# Reshaping an antibody interface on a Lactobacillus DUF3168 protein

The surface this antibody Fv covers on the Lactobacillus DUF3168 domain-containing protein runs from a helical region near the N-terminus, across an acidic loop, to a short strand and the loop beyond it.

Target sequence: MIFADQKVYSALANNEKLTKAMADMQTNSTDEDMIFNFDIPEEYQGNKYAPIIRVNYIGNKYRSSDDDGAYTKPRVCVSLWTKTFSQGTKLLPIILDALKGIGFYRYADSHTKDPDTADQPNKQLYMFQLYVNGIIFEEEE

Starting Fv: VH: EVKLVESGGGLVAPGGSLKLSCAASGFDINYYPMSWVRQTPEKRLEWVAYISKKEGKPYYPDTVKGRFTISRDNAKNTLYLQMSSLKSEDTAIYYCIRFSTANSYWGQGTTLTVSS VL: DVLMTQTPLSLPVSLGDQASISCRSSQTLNYGSGINYFEWYLQKPGQSPKLLIYRVNYLASGVPDRFSGSGSGTDFTLKISRVEAEDLGVYYCFQRGYHRGTFGGGTKLEIK

In silico complex, binder last:
Amino acid sequence: MIFADQKVYSALANNEKLTKAMADMQTNSTDEDMIFNFDIPEEYQGNKYAPIIRVNYIGNKYRSSDDDGAYTKPRVCVSLWTKTFSQGTKLLPIILDALKGIGFYRYADSHTKDPDTADQPNKQLYMFQLYVNGIIFEEEE
Amino acid sequence: EVKLVESGGGLVAPGGSLKLSCAASGFDINYYPMSWVRQTPEKRLEWVAYISKKEGKPYYPDTVKGRFTISRDNAKNTLYLQMSSLKSEDTAIYYCIRFSTANSYWGQGTTLTVSS
Amino acid sequence: DVLMTQTPLSLPVSLGDQASISCRSSQTLNYGSGINYFEWYLQKPGQSPKLLIYRVNYLASGVPDRFSGSGSGTDFTLKISRVEAEDLGVYYCFQRGYHRGTFGGGTKLEIK
């Protein structure tokens, strides 16, 4: 069984336009794509390696239908941290296009200054969150 | 479509030198770390070289350090492995690889035989 | 200096069987400050190795869900719920860190 957050993570991590744009914004050289599922490793937390993406599963809405068969509407959150607001506004369309390509669409979003860095001006990050859902049909046995 | 094509393998005497090439297409090699991995006649897989993206910092295991040099030409989108002081244990199929977070791309391999 | 030990070295099966392949690392993966990725590869006869599973349990693109990976620390397992003819070949585990990696010795999955 493949969960929706694994599909979203894979689509973002394999999107070369996205990873190339993120690499061009990074001030420190790193060979890792800063795209993670579940948790961001401790050594990559902070603004040194921004922009950073985290993918988390939110939940699922199960639906059964005689016309369409059984299906689910999983919800996934894509969080993006950037050093500047404009970096975020440049990356979000790329993320949304990648997710649209796998049938996941935004239903809500938010952005804020990251409260974990708000009192540290030289480490300030902006946090963007995209809430997306898709439709996954269950395979018959 | 990501594609990697190795070339330059052949038969070399012990102590000789050979340069392998890997033509990359479908992506810009400046944006991805690249590696060489070899497969011995016994089917063992060994990492033999790594080059970082952008900065181009090379890394090697002790078995080949000082004898092998990985490099790339971004204008030609081509990765290289310069090998010298070759030994019989260097006989292998050499693969050019792009490792990434959720994927890896391997060429078809090119064969080096080190024999008297 | 991470050693990867695979068992078994050869695994004869009948089509439709469940198969299980083990890999043990000499060091805890994810120890310290680094991230050590753990991966499974399949090499079919006459082909280059192809990624099956990355980050222990994530299926690579196009890999059917009869494949699964599990494990943590030093012990990792690949399972095939129902072996098909296209699954035959040699399986390698692989750990990689920032710039280096180590393959296991391989497990040949073959028809009994």

Every structure and outcome here reflects a computed view of the interface, with nothing measured at the bench. Numbering is sequential along each chain and follows no antibody scheme. Binder residues are labelled heavy or light; all other numbered residues are the target's. Each trial modifies the template, meaning the best design so far.

## Trial 1: light Y37F/Y58F/G97Q

Under light Y37F/Y58F/G97Q, predicted affinity holds steady. Without their hydroxyls, light F37 and light F58 lose hydrogen bonds to E32 and N37 respectively, but still lie against those residues. Light Q97 finds no lasting partner. Elsewhere, light R55 gains a bond to the backbone of target I35, while heavy K54 loses its salt bridge to D24. The rings may matter more than the hydroxyls. The template stays.

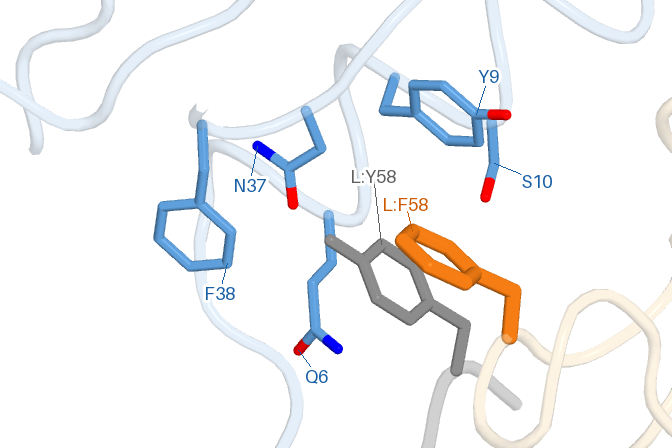
Light Y58F near target Q6, Y9 and N37, with the old side chain gray, the new one orange and target residues blue. Here and below, any dashes link polar atoms that lie close in one sampled model; the description keeps to bonds found in a majority of the models.

## Trial 2: heavy Y31E/K53H/R98H

In modelled binding, heavy Y31E/K53H/R98H makes the Fv far inferior to the template. Originally, heavy Y31 hydrogen-bonds to D24, heavy K53 holds the loop at T30 and D31, and heavy R98 pairs with E16. The variant cannot be placed reliably, so its contacts are unknown. Adding negative charge and removing positive charge plausibly suits this acidic surface poorly.

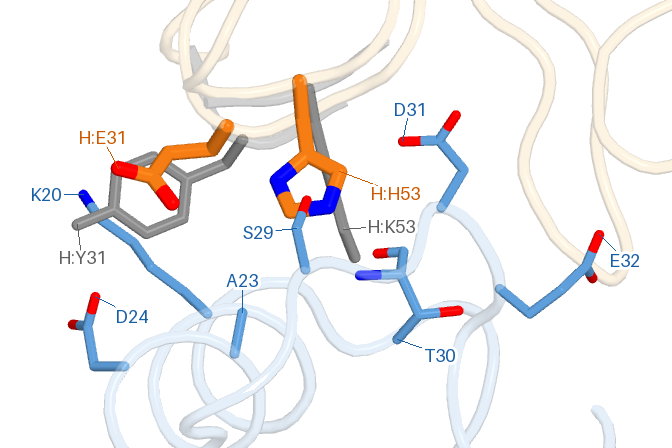
Heavy K53H and Y31E, overlaid on the template's pose, near target K20, D24, T30 and D31.

## Trial 3: light G34S/I35Y

In this Fv, light G34S/I35Y is not expected to alter binding. Light S34 grazes E43, as the glycine does. Light I35 rests on P41 and Y44, whereas the tyrosine makes no persistent contact, suggesting that this packing contributes little.

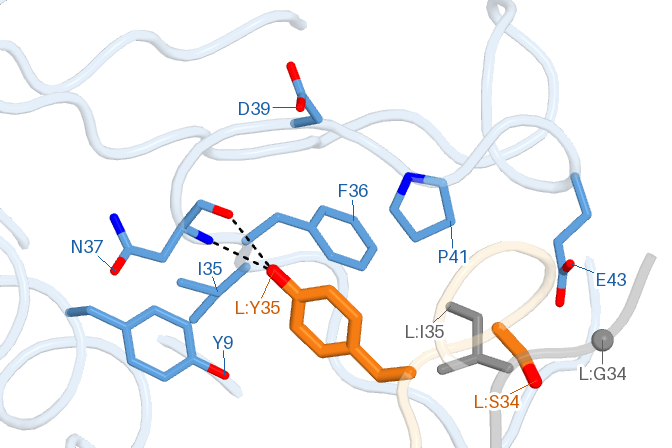
Light I35Y and G34S near target F36, P41 and E43.

## Trial 4: heavy R98Y and light S33N

If heavy R98Y and light S33N are introduced, the predicted verdict is severe impairment. No dependable pose emerges. Light S33 only brushes E43 in the template, so the likelier cause is that tyrosine cannot reproduce the salt bridge from heavy R98 to E16, though neither replacement is tested alone.

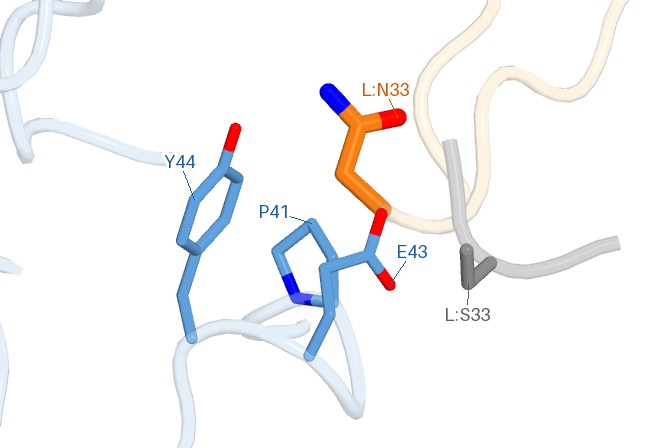
Light S33N, overlaid on the template's pose, near target P41, E43 and Y44.

## Trial 5: light I35N

Under light I35N, computed affinity stays about level. The asparagine gives up the isoleucine's packing against P41 and Y44 and just reaches E32. Again that hydrophobic contact looks dispensable, and the template is unchanged.

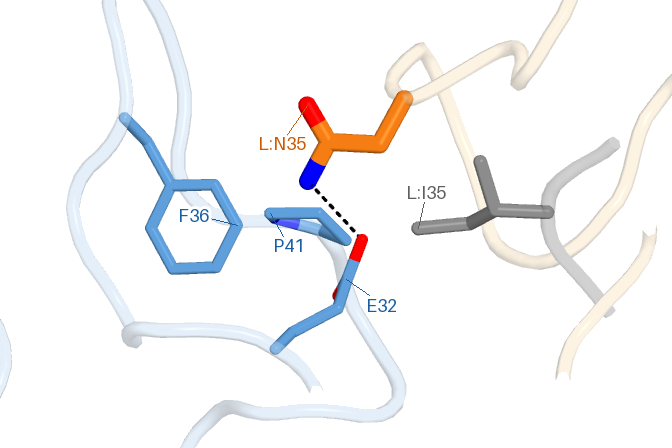
Light I35N near target E32, F36 and P41, with the old binder overlaid on the new pose.

## Trial 6: heavy F27L and light Y54F

For predicted binding, heavy F27L with light Y54F leaves the Fv on par with the template. Heavy position 27 skims E16 with either side chain. Light F54, in the framework, loses the hydrogen bond to S10 but stays against Y9. Heavy Y32 gains a bond to T19, which may compensate.

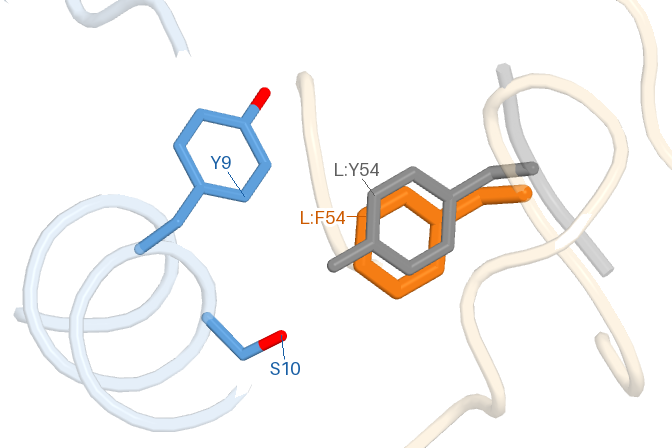
Light Y54F beside target Y9 and S10.

## Trial 7: heavy E55L and light G34H/R55V

Here, heavy E55L with light G34H/R55V sharply reduces modelled binding. In the template, light R55 hydrogen-bonds to Y9, while heavy E55 and light G34 lie at the margins, by S29 and E43. The variant has no trustworthy pose, and those modest contacts do not explain so large a loss.

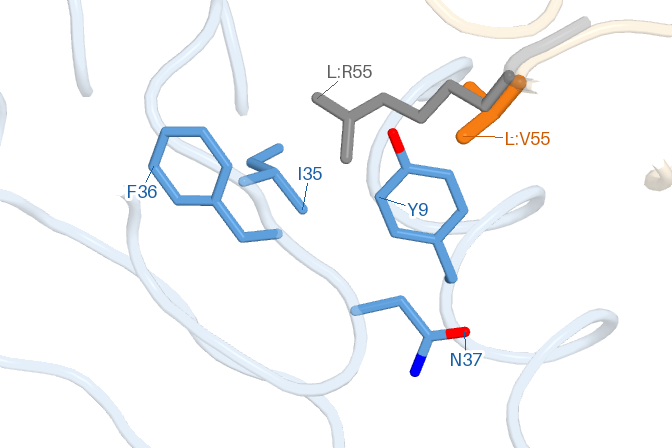
Light R55V, overlaid on the template's pose, near target Y9, I35, F36 and N37.

## Trial 8: heavy K53R

With heavy K53R introduced, the prediction for binding is improvement. The lysine, in CDR-H2, bonds to the T30 backbone and contacts D31. Arginine keeps these interactions, adds hydrogen bonds to Q26 and the E32 backbone, and forms a salt bridge with D33. The charge is the same, so the gain probably comes from the guanidinium's reach and its ability to donate bonds in several directions. This becomes the template.

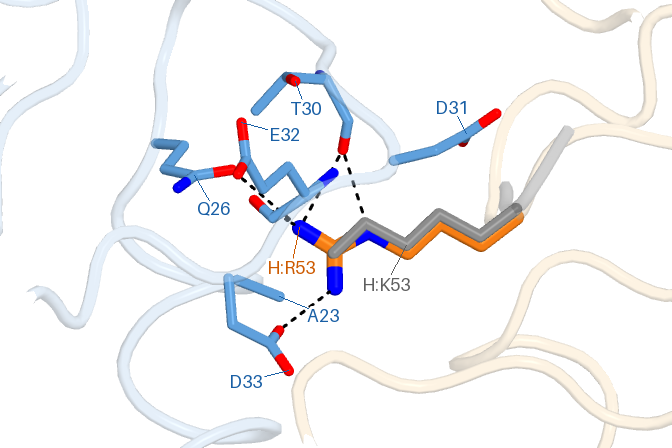
Heavy K53R among target Q26, T30, D31, E32 and D33.

## Trial 9: light Y58F

Under light Y58F, affinity is expected to hold steady. This CDR-L2 ring stays against Q6 and Y9 but lets go of N37, while heavy Y32 picks up a hydrogen bond to E16. As in trial 1, the hydroxyl seems optional. The template keeps its tyrosine.

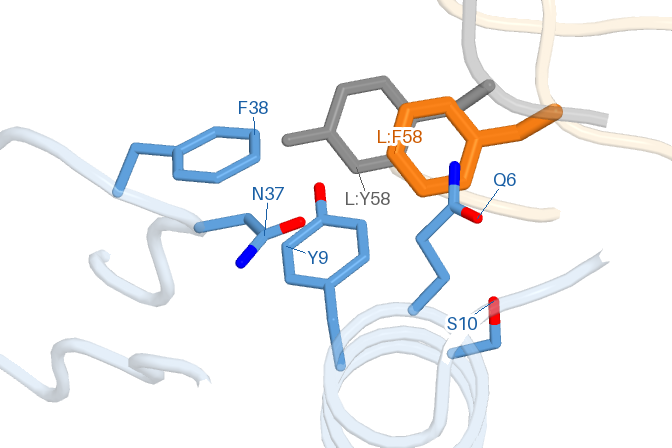
Light Y58F beside target Q6, Y9 and N37.

## Trial 10: heavy F27M/Y31L and light G32N

In computed binding, heavy F27M/Y31L with light G32N makes the Fv inferior to the template. Heavy L31 lies against K20 and A23 but cannot make the tyrosine's hydrogen bond to D24. Heavy M27 has no stable contact, and light N32 remains peripheral. Heavy R53 also loses its D31 packing and D33 salt bridge. These losses apparently outweigh new bonds from heavy Y32 to E16 and from heavy K54 to the Q26 backbone.

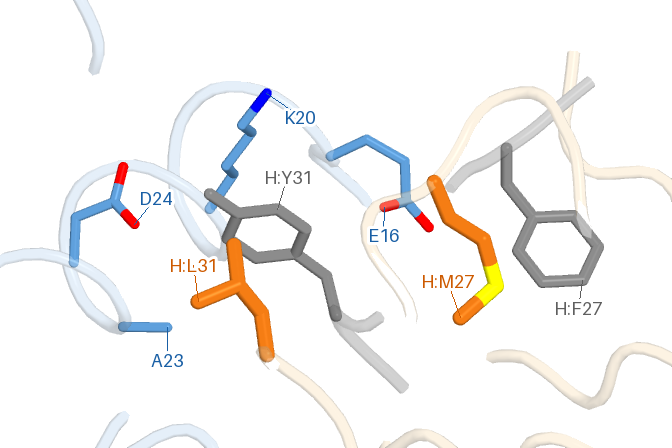
Heavy Y31L and F27M near target E16, K20, A23 and D24.

## Trial 11: heavy Y31H/Y32F/R98K

In this Fv, heavy Y31H/Y32F/R98K lowers predicted binding. Heavy F32 still leans on E16, and heavy K98 preserves the salt bridge to it. Heavy H31 keeps K20 but loses D24, and extra packing elsewhere, on N14, S29 and D33, does not rescue the design. The missing D24 contact echoes trial 10 and is a reasonable suspect, although neither trial isolates it.

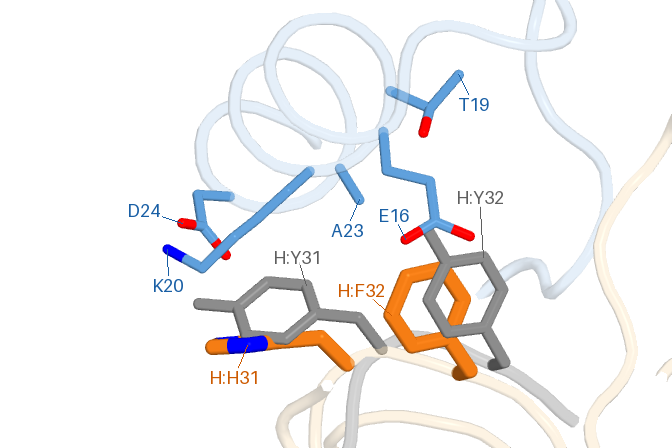
Heavy Y31H and Y32F near target E16, K20 and D24.

## Trial 12: light R55M

If light R55M is introduced, the modelled verdict is no real change. In this template the arginine only grazes Y9, and methionine does likewise, so the charge appears unnecessary. Elsewhere, heavy T101 leaves A13, heavy Y32 bonds to E16, and light S33 settles against E43.

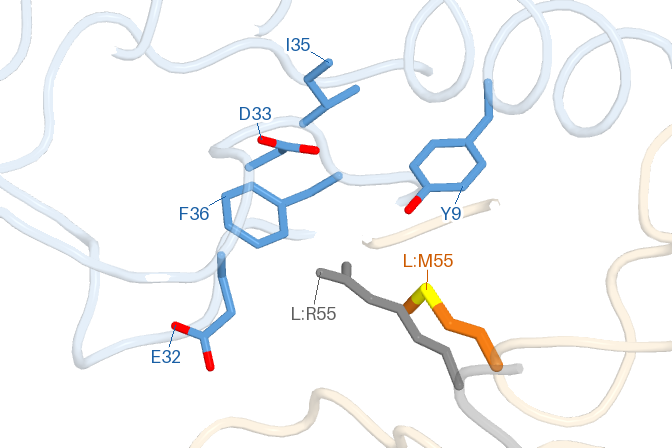
Light R55M near target Y9, E32, D33 and I35.

## Trial 13: heavy I29M and light G97Q

Under heavy I29M with light G97Q, predicted affinity goes up. Neither position holds a contact with the target before or after, so the effect is presumably indirect. Heavy Y32 gains a hydrogen bond to E16, heavy E55 meets S29, and light R55 bonds to the backbone of target I35. The loops may sit more favorably, but the contacts do not show why. Both replacements enter the template.

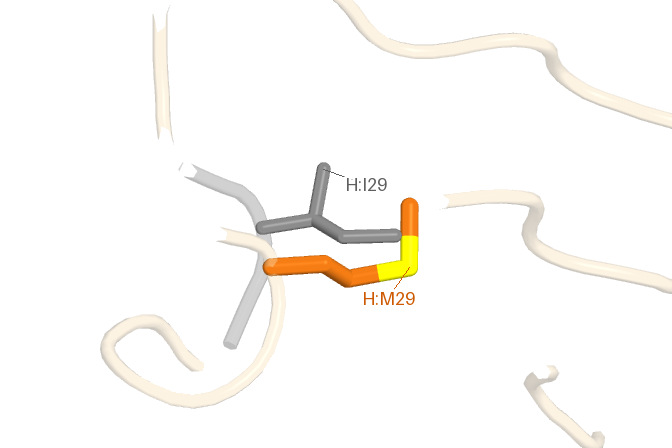
Heavy I29M, with no target residue close enough to be drawn.

## Trial 14: heavy T101N and light S33Q/I35N

For binding, heavy T101N with light S33Q/I35N is predicted to make the Fv superior to the template. In CDR-H3, heavy N101 gives up the threonine's packing on A13, stays against D33, and hydrogen-bonds to Y9 and the D33 backbone. Light N35 keeps the F36 contact that isoleucine makes in this template, loses P41, and bonds to Y9 and E32. Light Q33 merely brushes P41. Heavy R53 adds a bond to T30, while light R55 releases its bonds to target Y9 and I35.

The short amides seem well suited to bridging Y9 and the acidic loop. Light I35N alone is neutral in trial 5, so any benefit from it probably depends on its surroundings. All three replacements are carried forward.

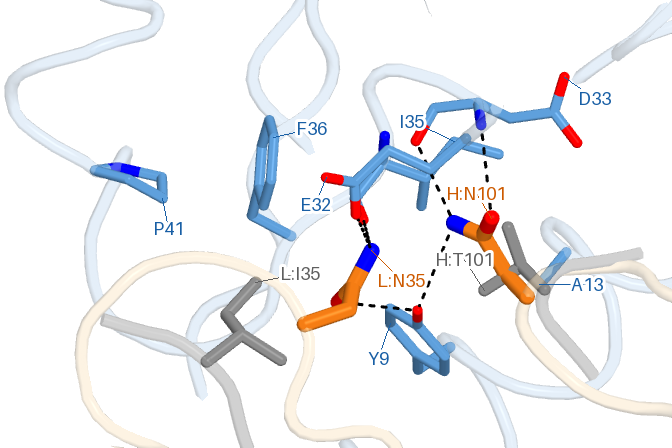
Heavy T101N and light I35N near target Y9, E32, D33 and F36.

## Trial 15: heavy R53L and light N35R

Here, heavy R53L with light N35R greatly reduces expected binding. The variant has no reliable placement. Leucine cannot supply the side-chain bonds that heavy R53 makes to T30, E32 and D33, and arginine may be too long for the space light N35 occupies by Y9 and E32. Either could be responsible, and the template stands.

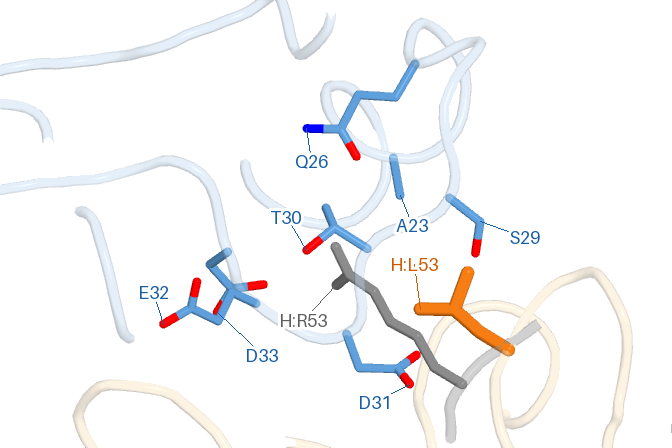
Heavy R53L, overlaid on the template's pose, near target T30, D31, E32 and D33.

## The design with heavy I29M/K53R/T101N and light S33Q/I35N/G97Q

The best design comes from trial 14. Its interface is confidently modelled, and it is predicted to bind far better than the starting Fv.

Final sequence: VH: EVKLVESGGGLVAPGGSLKLSCAASGFDMNYYPMSWVRQTPEKRLEWVAYISRKEGKPYYPDTVKGRFTISRDNAKNTLYLQMSSLKSEDTAIYYCIRFSNANSYWGQGTTLTVSS VL: DVLMTQTPLSLPVSLGDQASISCRSSQTLNYGQGNNYFEWYLQKPGQSPKLLIYRVNYLASGVPDRFSGSGSGTDFTLKISRVEAEDLGVYYCFQRQYHRGTFGGGTKLEIK

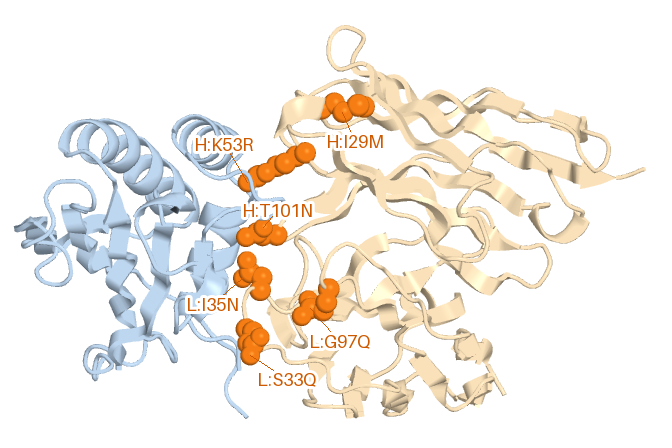
The whole final complex, with the target pale blue, the binder pale orange and side chains that differ from the start as orange spheres.

The predictions favor a binder that meets the acidic loop with positive charge and hydrogen-bond donors. Arginine at heavy 53 has the clearest support, with heavy Y50 and light H99 also bonding to D31. Along the helical surface, they favor tyrosine at heavy 31 for D24 and a positive side chain at heavy 98 for E16, though both inferences rest on combined replacements.

Around Y9, the preferred arrangement has asparagines at heavy 101 and light 35, plus aromatic rings at light 54 and light 58, whose hydroxyls appear optional. Heavy M29 and light Q97 are worth keeping as a pair. Above all, the predictions argue against stripping positive charge from heavy 53 or heavy 98, or giving up the contact between heavy 31 and D24.